Nanobody substitutions against a response regulator receiver protein

Target, a response regulator receiver protein from Pseudomonadota: MMSKQVLYVEDNEDNVYMLSRRLKRKGWEVDVAFTGEDGVKMASDKAYDLILMDLSLPGIDGWQATQILRDKGVATPIIALSAHAMQEHIDQAISAGANDFDSKPVDFTRLLEKMSKLGE

Starting binder, a 120-residue nanobody: DVQLVESGGGLVQPGGSLRLSCAASGFTLSDKAMGWFRQAPGKEREFIGSIIWKDGLTFYAVSEKGRFTISRDNSKNTLYLQMNSLRPEDTAVYYCAAREFSARPDFKYWGQGTLVTVSS

This is the structural model for those sequences.
């Protein structure tokens, strides 16, 4: 069985290092995009099992990146990640096309559970 | 040697239009993203939008209200910014910039800028 492939869109190098390492230990192959623009291009060019989309990105933000992916017909499951867990921000992410939302700082057990469910 | 040279700035009346150009030389654009930025006096540099050169895929800042259009001419290695319905608050030095896909996707190539003044 092929490894599950996730695209992690996140501009903070420390967050990328820490979460990617943990996901790899759990059998995920992790590609990283450091901007929303790169995330859109990478997710359009390659079929991932899942996208982790940080909402606070340089250039275009994660809400825009999510919406653009859906406008382009990319159906890949998206979990939006944000330090701002107000209901309005959650609603905006879902309206843009995210399938789920999780808060930062990341609770790895909770995130992995969501990833496993959406990666089915 | 890498160069980005903006042109097309000048004085324009409110409601007018202007097309800025950015000629690129000394590097291959097919693996780059390019962007437009502006800096009004006393303000932080502001992202306007970007383009992934190979695909021509464009992205615009959340605050952008559809008055500006980014395009490129691949045969001339030239990036464009079409600005319509200009307002006095659009007065700024406009910069083009380029970056590559990397672990640190900061824009590292910059032009010297072209001044746009919107005044009656």
């Amino acid at each position: 069985m092929m490894s599950k492939q996730v695209l992690y869109v996140e501009d903070n190098e420390d967050n990328v290092y820490m979460l990617s390492r943990r996901l790899k230990r759990k059998g995920w192959e992790v590609d990283v995009a450091f901007t929303g623009e790169d995330g859109v291009k990478m997710a359009s060019d390659k079929a991932y099992d899942l996208i982790l989309m940080d909402l606070s990105l340089p250039g275009i933000d994660g809400w825009q990146a999510t919406q653009i992916l859906r406008d382009k017909g990319v159906a890949t499951p998206i979990i939006a990640l944000s330090a701002h867990a107000m209901q309005e921000h959650i609603d905006q992410a879902i309206s843009a096309g995210a399938n789920d939302f999780d808060s930062k700082p990341v609770d790895f057990t909770r995130l992995l559970e969501k990833m496993s469910k959406l990666g089915e | 040697d890498v160069q980005l040279v903006e042109s097309g700035g000048g004085l324009v009346q409110p409601g007018g239009s202007l097309r800025l150009s950015c000629a690129a030389s000394g590097f291959t654009l097919s693996d780059k993203a390019m962007g437009w930025f502006r800096q009004a006096p006393g303000k932080e540099r502001e992202f306007i939008g970007s383009i992934i050169w190979k695909d021509g895929l464009t992205f615009y800042a959340v605050s952008e209200k559809g008055r500006f259009t980014i395009s490129r001419d691949n045969s001339k290695n030239t990036l464009y910014l079409q600005m319509n319905s200009l307002r006095p608050e659009d007065t700024a030095v406009y910069y083009c910039a380029a970056r590559e896909f990397s672990a640190r996707p900061d824009f590292k190539y910059w032009g010297q800028g072209t001044l746009v003044t919107v005044s009656s």

The site includes the target's helical stretch from E37 to M42 and nearby loops. From the binder's CDR3, R99 and R104 form salt bridges with target D38 and E13, while F101 rests against target D38 and K41. From CDR2, D55 pairs with target K41, and F59 covers a largely hydrophobic patch. Framework residues meet target G59 and Q64.

All structures and outcomes here are computed, not measured. Numbering is sequential along each chain, with no antibody scheme. Each trial alters the baseline, the best binder so far.

Trial 1. With R99L, the binder likely ranks below the baseline. The CDR3 arginine hydrogen-bonds to target T35 and pairs with target D38. Leucine can do neither, which may be why the variant has no reliable placement on the target.

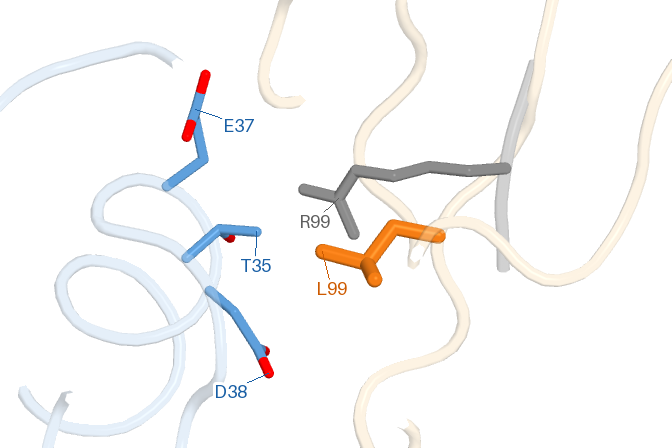
R99L beside target T35, E37 and D38, with the old side chain gray, the new one orange and target residues blue. Each close-up shows one of several predicted models, with close polar atoms joined by dashes; the text goes by what most predictions agree on, which may be fewer bonds.

Trial 2. F59Y in CDR2 likely makes a poorer binder than the baseline. The phenylalanine lies against target E37, V40, I60 and I68, whereas the variant's pose is uncertain. An added hydroxyl may be costly to bury in this mostly nonpolar patch.

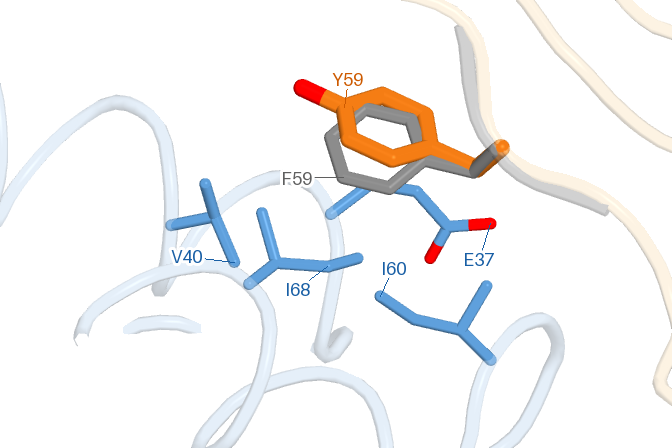
F59Y laid onto the earlier design's pose, with target E37, V40, I60 and I68.

Trial 3. What A33V and K54S produce is much tighter predicted binding. Neither old residue has a steady target contact; now V33 in CDR1 grazes target D38, and S54 in CDR2 grazes target K41. Binder P105 gains packing against target P58, and binder D55 is no longer close to the like-charged target D45. Better filling or less repulsion near K41 could contribute, but the two effects cannot be separated. The pair carries forward.

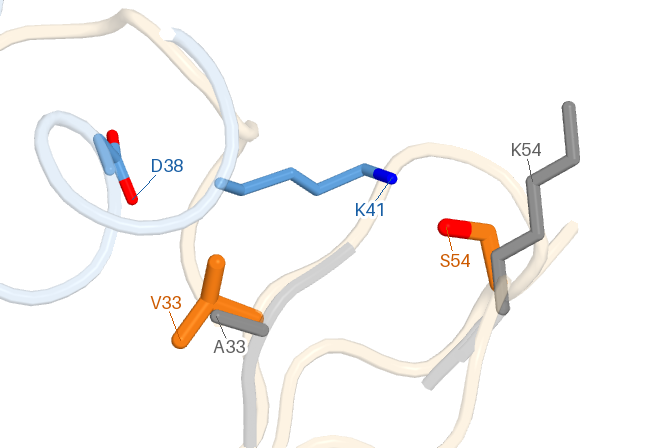
A33V and K54S with target D38 and K41.

Trial 4. With D55Q, the binder likely ranks far below the new baseline. The CDR2 aspartate forms a salt bridge with target K41, and no dependable pose emerges with glutamine. The neutral amide presumably gives up that attraction without offering enough in return.

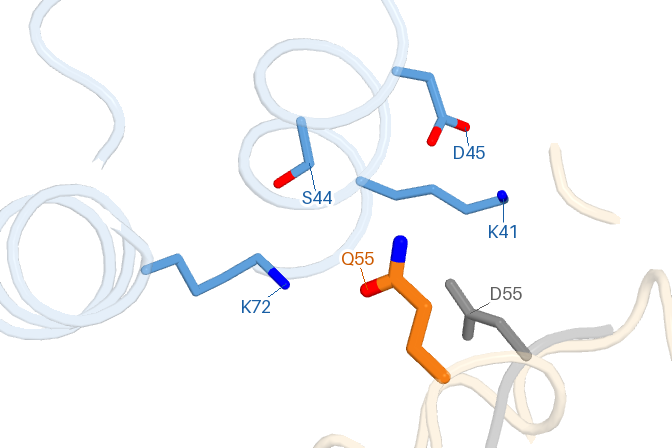
D55Q with target K41, S44, D45 and K72.

Trial 5. S50K and F59Y together in CDR2 likely make a far poorer binder. A long cation replaces the serine that hydrogen-bonds to target E37, tyrosine again replaces the ring on the hydrophobic patch, and the docking is uncertain. F59Y is already unfavorable alone; crowding by lysine may add to the cost.

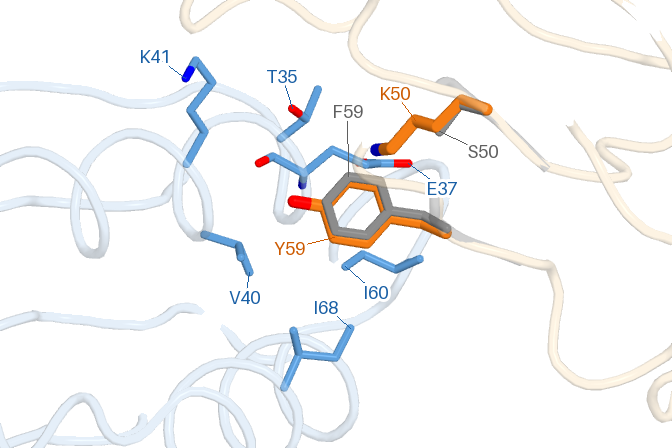
S50K and F59Y laid onto the earlier design's pose, with target T35, E37, V40, K41, I60 and I68.

Trial 6. What F101R and R104N produce is much weaker predicted binding. In the baseline's CDR3, F101 lies across target D38, K41 and M42, and R104 packs and pairs with target E13. The variant has no trustworthy pose. Losing the aromatic surface, the salt bridge or both could be responsible.

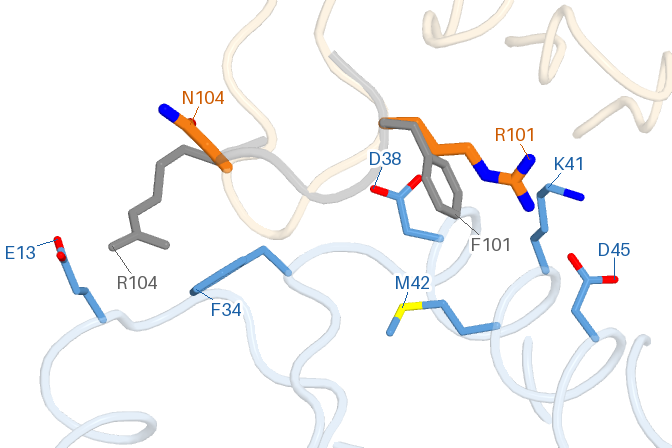
F101R and R104N laid onto the earlier design's pose, with target E13, F34, D38, K41, M42 and D45.

Trial 7. With A103G, the binder likely ranks above the baseline. Alanine and glycine alike only brush target F34 and D38, so the contacts do not explain the gain. Glycine permits backbone angles that alanine disfavors, which might ease the CDR3 loop into place. A103G joins the baseline.

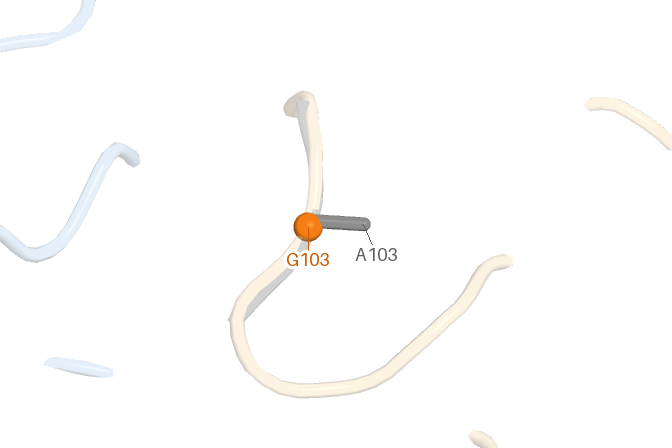
A103G, with no target residue near enough to draw.

Trial 8. P105G in CDR3 likely leaves the binder on par with the baseline. Proline sits against target F34 and P58, while glycine only skims target F34 and T35. The ring's packing seems dispensable here, or is offset by a freer backbone. The baseline keeps proline.

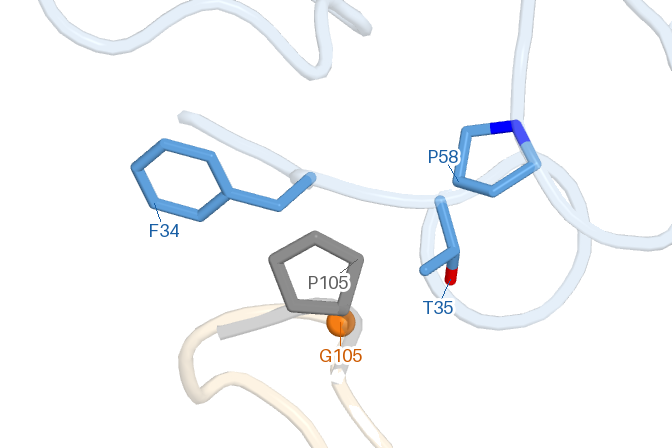
P105G with target F34, T35 and P58.

Trial 9. What D55E produces is much weaker predicted binding. Glutamate keeps the salt bridge to target K41 and packs against that lysine, but its charge now lies near target D45. Binder R104 also loses its packing on target E13. One extra methylene may carry the acid into a repulsive position, despite the conserved charge.

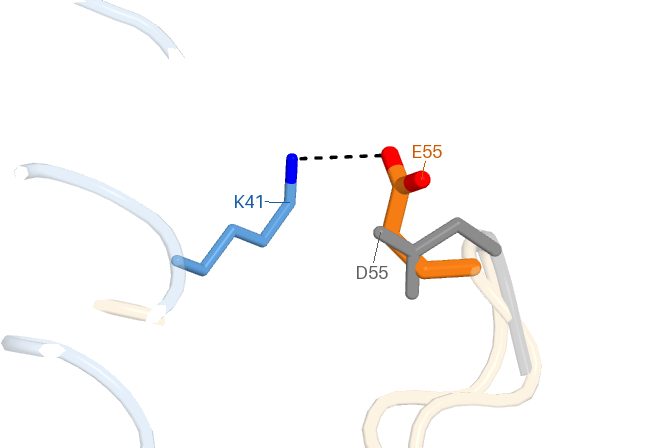
D55E with target K41.

Trial 10. With S102G, the binder likely ranks above the baseline. This CDR3 position hydrogen-bonds to target D38 through its backbone, so the bond survives removal of the side chain. Binder P105 loses its packing against target F34. The contacts offer no reason for the gain, though glycine may hold the bond with less strain. S102G carries forward.

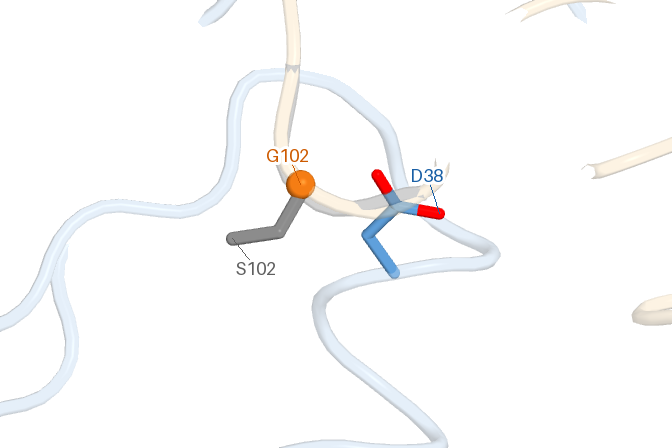
S102G with target D38.

Trial 11. R99F in CDR3 likely makes a far poorer binder than the updated baseline. Arginine's hydrogen bond to target T35 and salt bridge to target D38 give way to ring packing on target F34, T35 and P58, and the pose shifts. Binder V33 and S50 now pack against target E37, and binder F47 against target I60. However, binder F101 leaves target D38 and K41, and binder G102 loses its backbone bond. Taken with R99L, this suggests that arginine's polar contacts anchor the loop in a way hydrophobic packing does not.

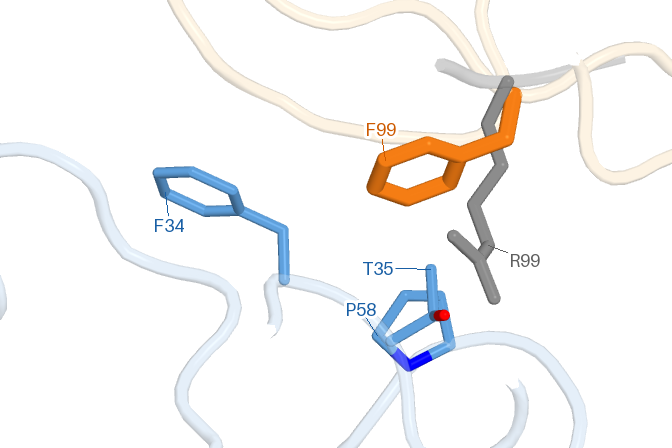
R99F with target F34, T35 and P58, the old binder laid onto the new pose.

Trial 12. What I52V and P105S produce is much weaker predicted binding. Position 52 in CDR2 still meets target K41, and position 105 in CDR3 still meets target P58, so the contacts leave the drop unexplained. Proline's earlier replacement by glycine casts some suspicion on the shorter valine, but neither substitution is tested alone.

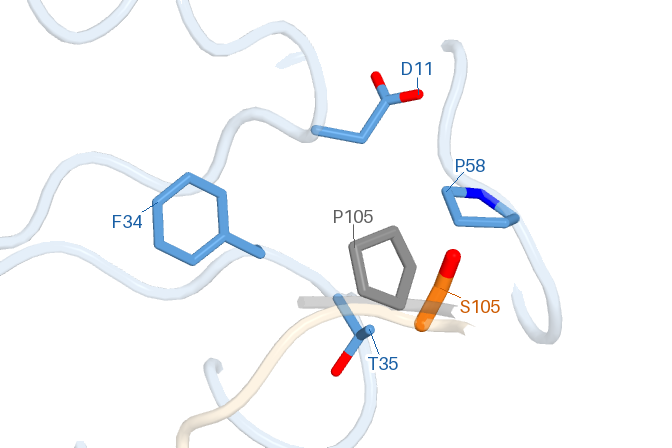
P105S with target D11, F34, T35 and P58.

Trial 13. With D55W, the binder likely ranks alongside the baseline. The salt bridge disappears, but tryptophan spreads over target V40, K41, S44 and K72, and binder I52 gains packing against target E37. Broad surface contact appears to make up for the lost charge pair. Aspartate stays in the baseline.

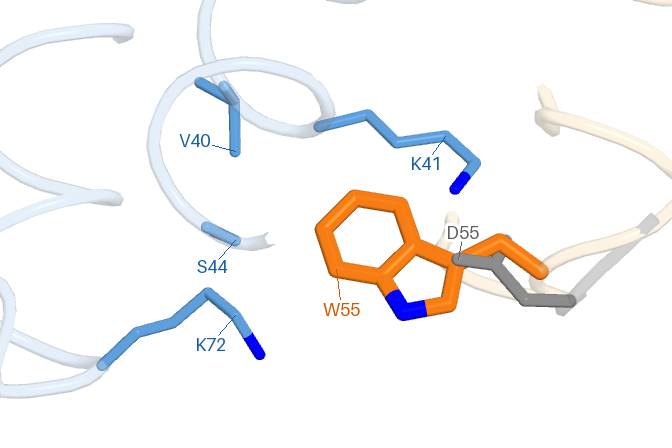
D55W with target V40, K41, S44 and K72.

Trial 14. V33R in CDR1 likely makes a far poorer binder. Valine only lightly contacts target D38, and the arginine variant cannot be placed with confidence. Although a cation looks suited to the nearby acid, there may be too little room for one this long.

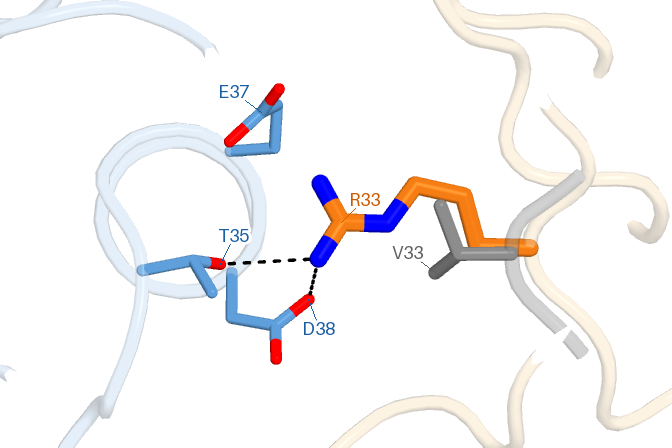
V33R with target T35, E37 and D38.

Trial 15. What I52W produces is much weaker predicted binding. The CDR2 isoleucine rests on target K41, and tryptophan keeps that contact while also reaching target D38. The contacts alone do not account for the loss. The bulky ring might disturb the surroundings of D38, where CDR3 also binds.

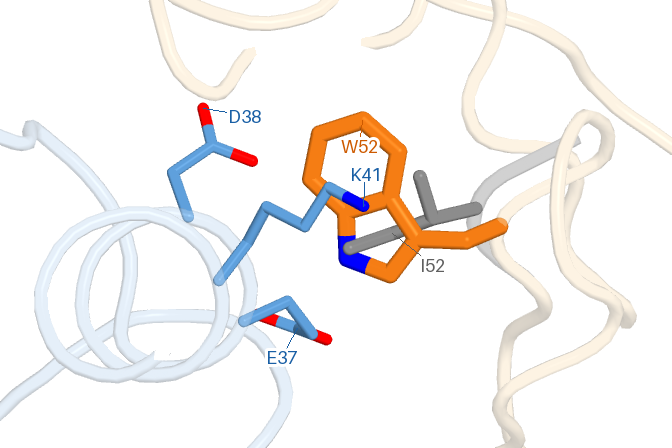
I52W with target E37, D38 and K41.

Trial 16. With D55S and P105G, the binder likely ranks far below the baseline. In CDR2, the salt bridge to target K41 dwindles to a faint contact. In CDR3, packing on target P58 gives way to a graze of target T35. P105G alone is neutral on an earlier baseline, which points toward D55S, although another glycine in an already flexible loop could also matter.

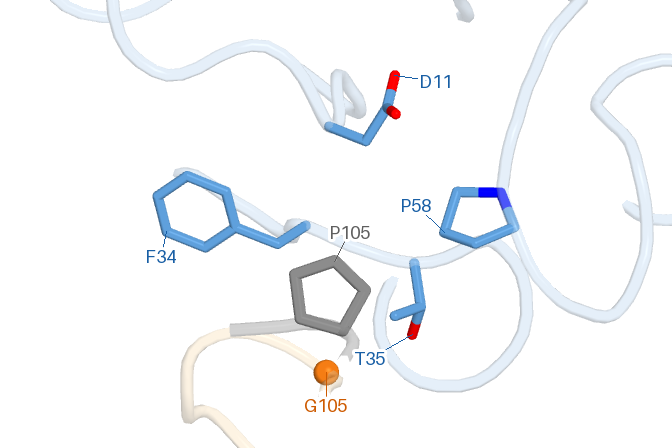
P105G with target D11, F34, T35 and P58.

Trial 17. G103M in CDR3 likely makes a poorer binder. Methionine, like glycine, makes only marginal contact with target F34 and D38, so its length adds no real packing. As with alanine, a backbone preference for glycine is a plausible reason that the contacts cannot confirm.

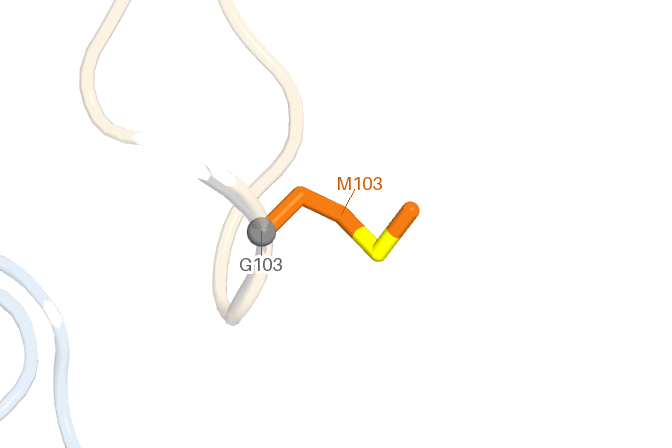
G103M, with no target residue close enough to show.

Trial 18. What E100F and F101L produce is weaker predicted binding. In CDR3, position 100 loses its slight contact with target D38, and leucine at 101 keeps target K41 but no longer covers D38. The smaller side chain at 101 may cost packing, though the change at 100 could contribute too.

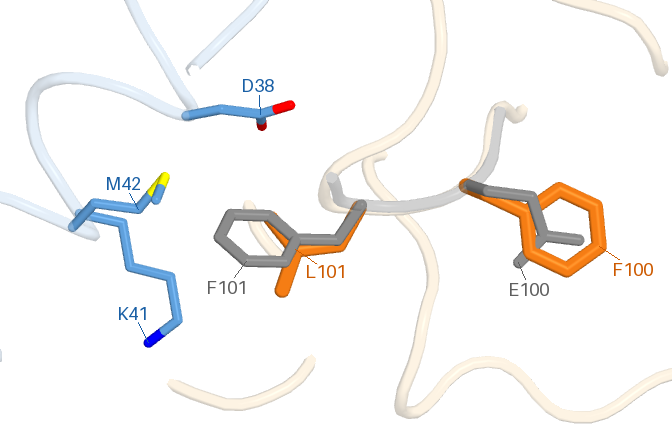
E100F and F101L with target D38, K41 and M42.

Trial 19. With S50G and R104Q, the binder likely ranks below the baseline. Glycine in CDR2 drops the hydrogen bond to target E37. Glutamine in CDR3 still lies against target E13 and F34, but trades the salt bridge with E13 for a hydrogen bond. Either polar change could explain the decline.

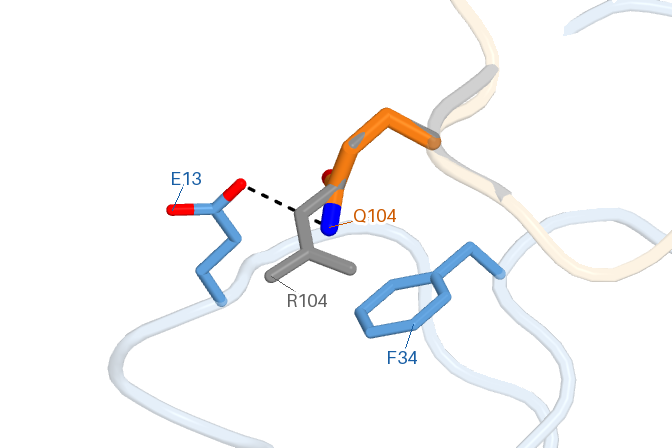
R104Q with target E13 and F34.

The best design overall is the baseline from trial 10, carrying A33V, K54S, S102G and A103G. It is predicted to bind far better than the start, and its interface is modelled with confidence.

Final binder: DVQLVESGGGLVQPGGSLRLSCAASGFTLSDKVMGWFRQAPGKEREFIGSIIWSDGLTFYAVSEKGRFTISRDNSKNTLYLQMNSLRPEDTAVYYCAAREFGGRPDFKYWGQGTLVTVSS

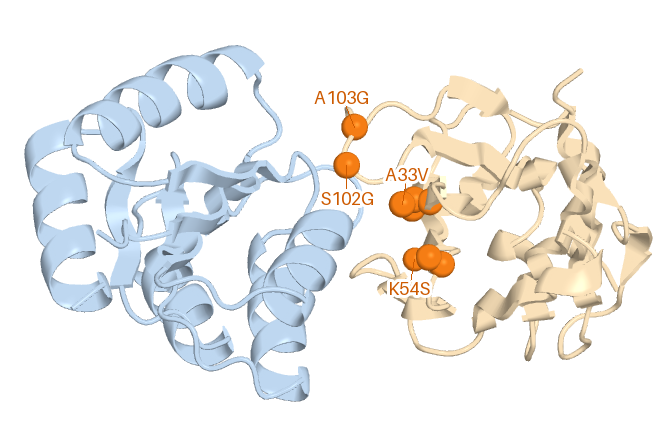
The final complex, with the target pale blue, the binder pale orange and side chains that differ from the start as orange spheres.

Against this target, the predictions favor a binder whose CDR3 answers the acidic surface: arginine at 99 for target T35 and D38 and, on the evidence of paired substitutions only, arginine at 104 for target E13 and phenylalanine at 101 over target D38 and K41. They favor glycine at 102 and 103, while proline at 105 appears less essential.

In CDR2, they favor phenylalanine at 59 on the hydrophobic patch, isoleucine at 52 against target K41 and, less certainly, serine at 50 for target E37. Position 55 does best with either a short acid that pairs with target K41 or a broad tryptophan that packs around it. Valine at 33 in CDR1 and serine at 54 are favored as a pair.

The predictions disfavor hydrophobic replacements at 99, arginine at 33, tryptophan at 52 and glutamine at 55. Even the conservative F59Y and D55E are expected to weaken binding, so size and reach seem to matter here as well as chemical class.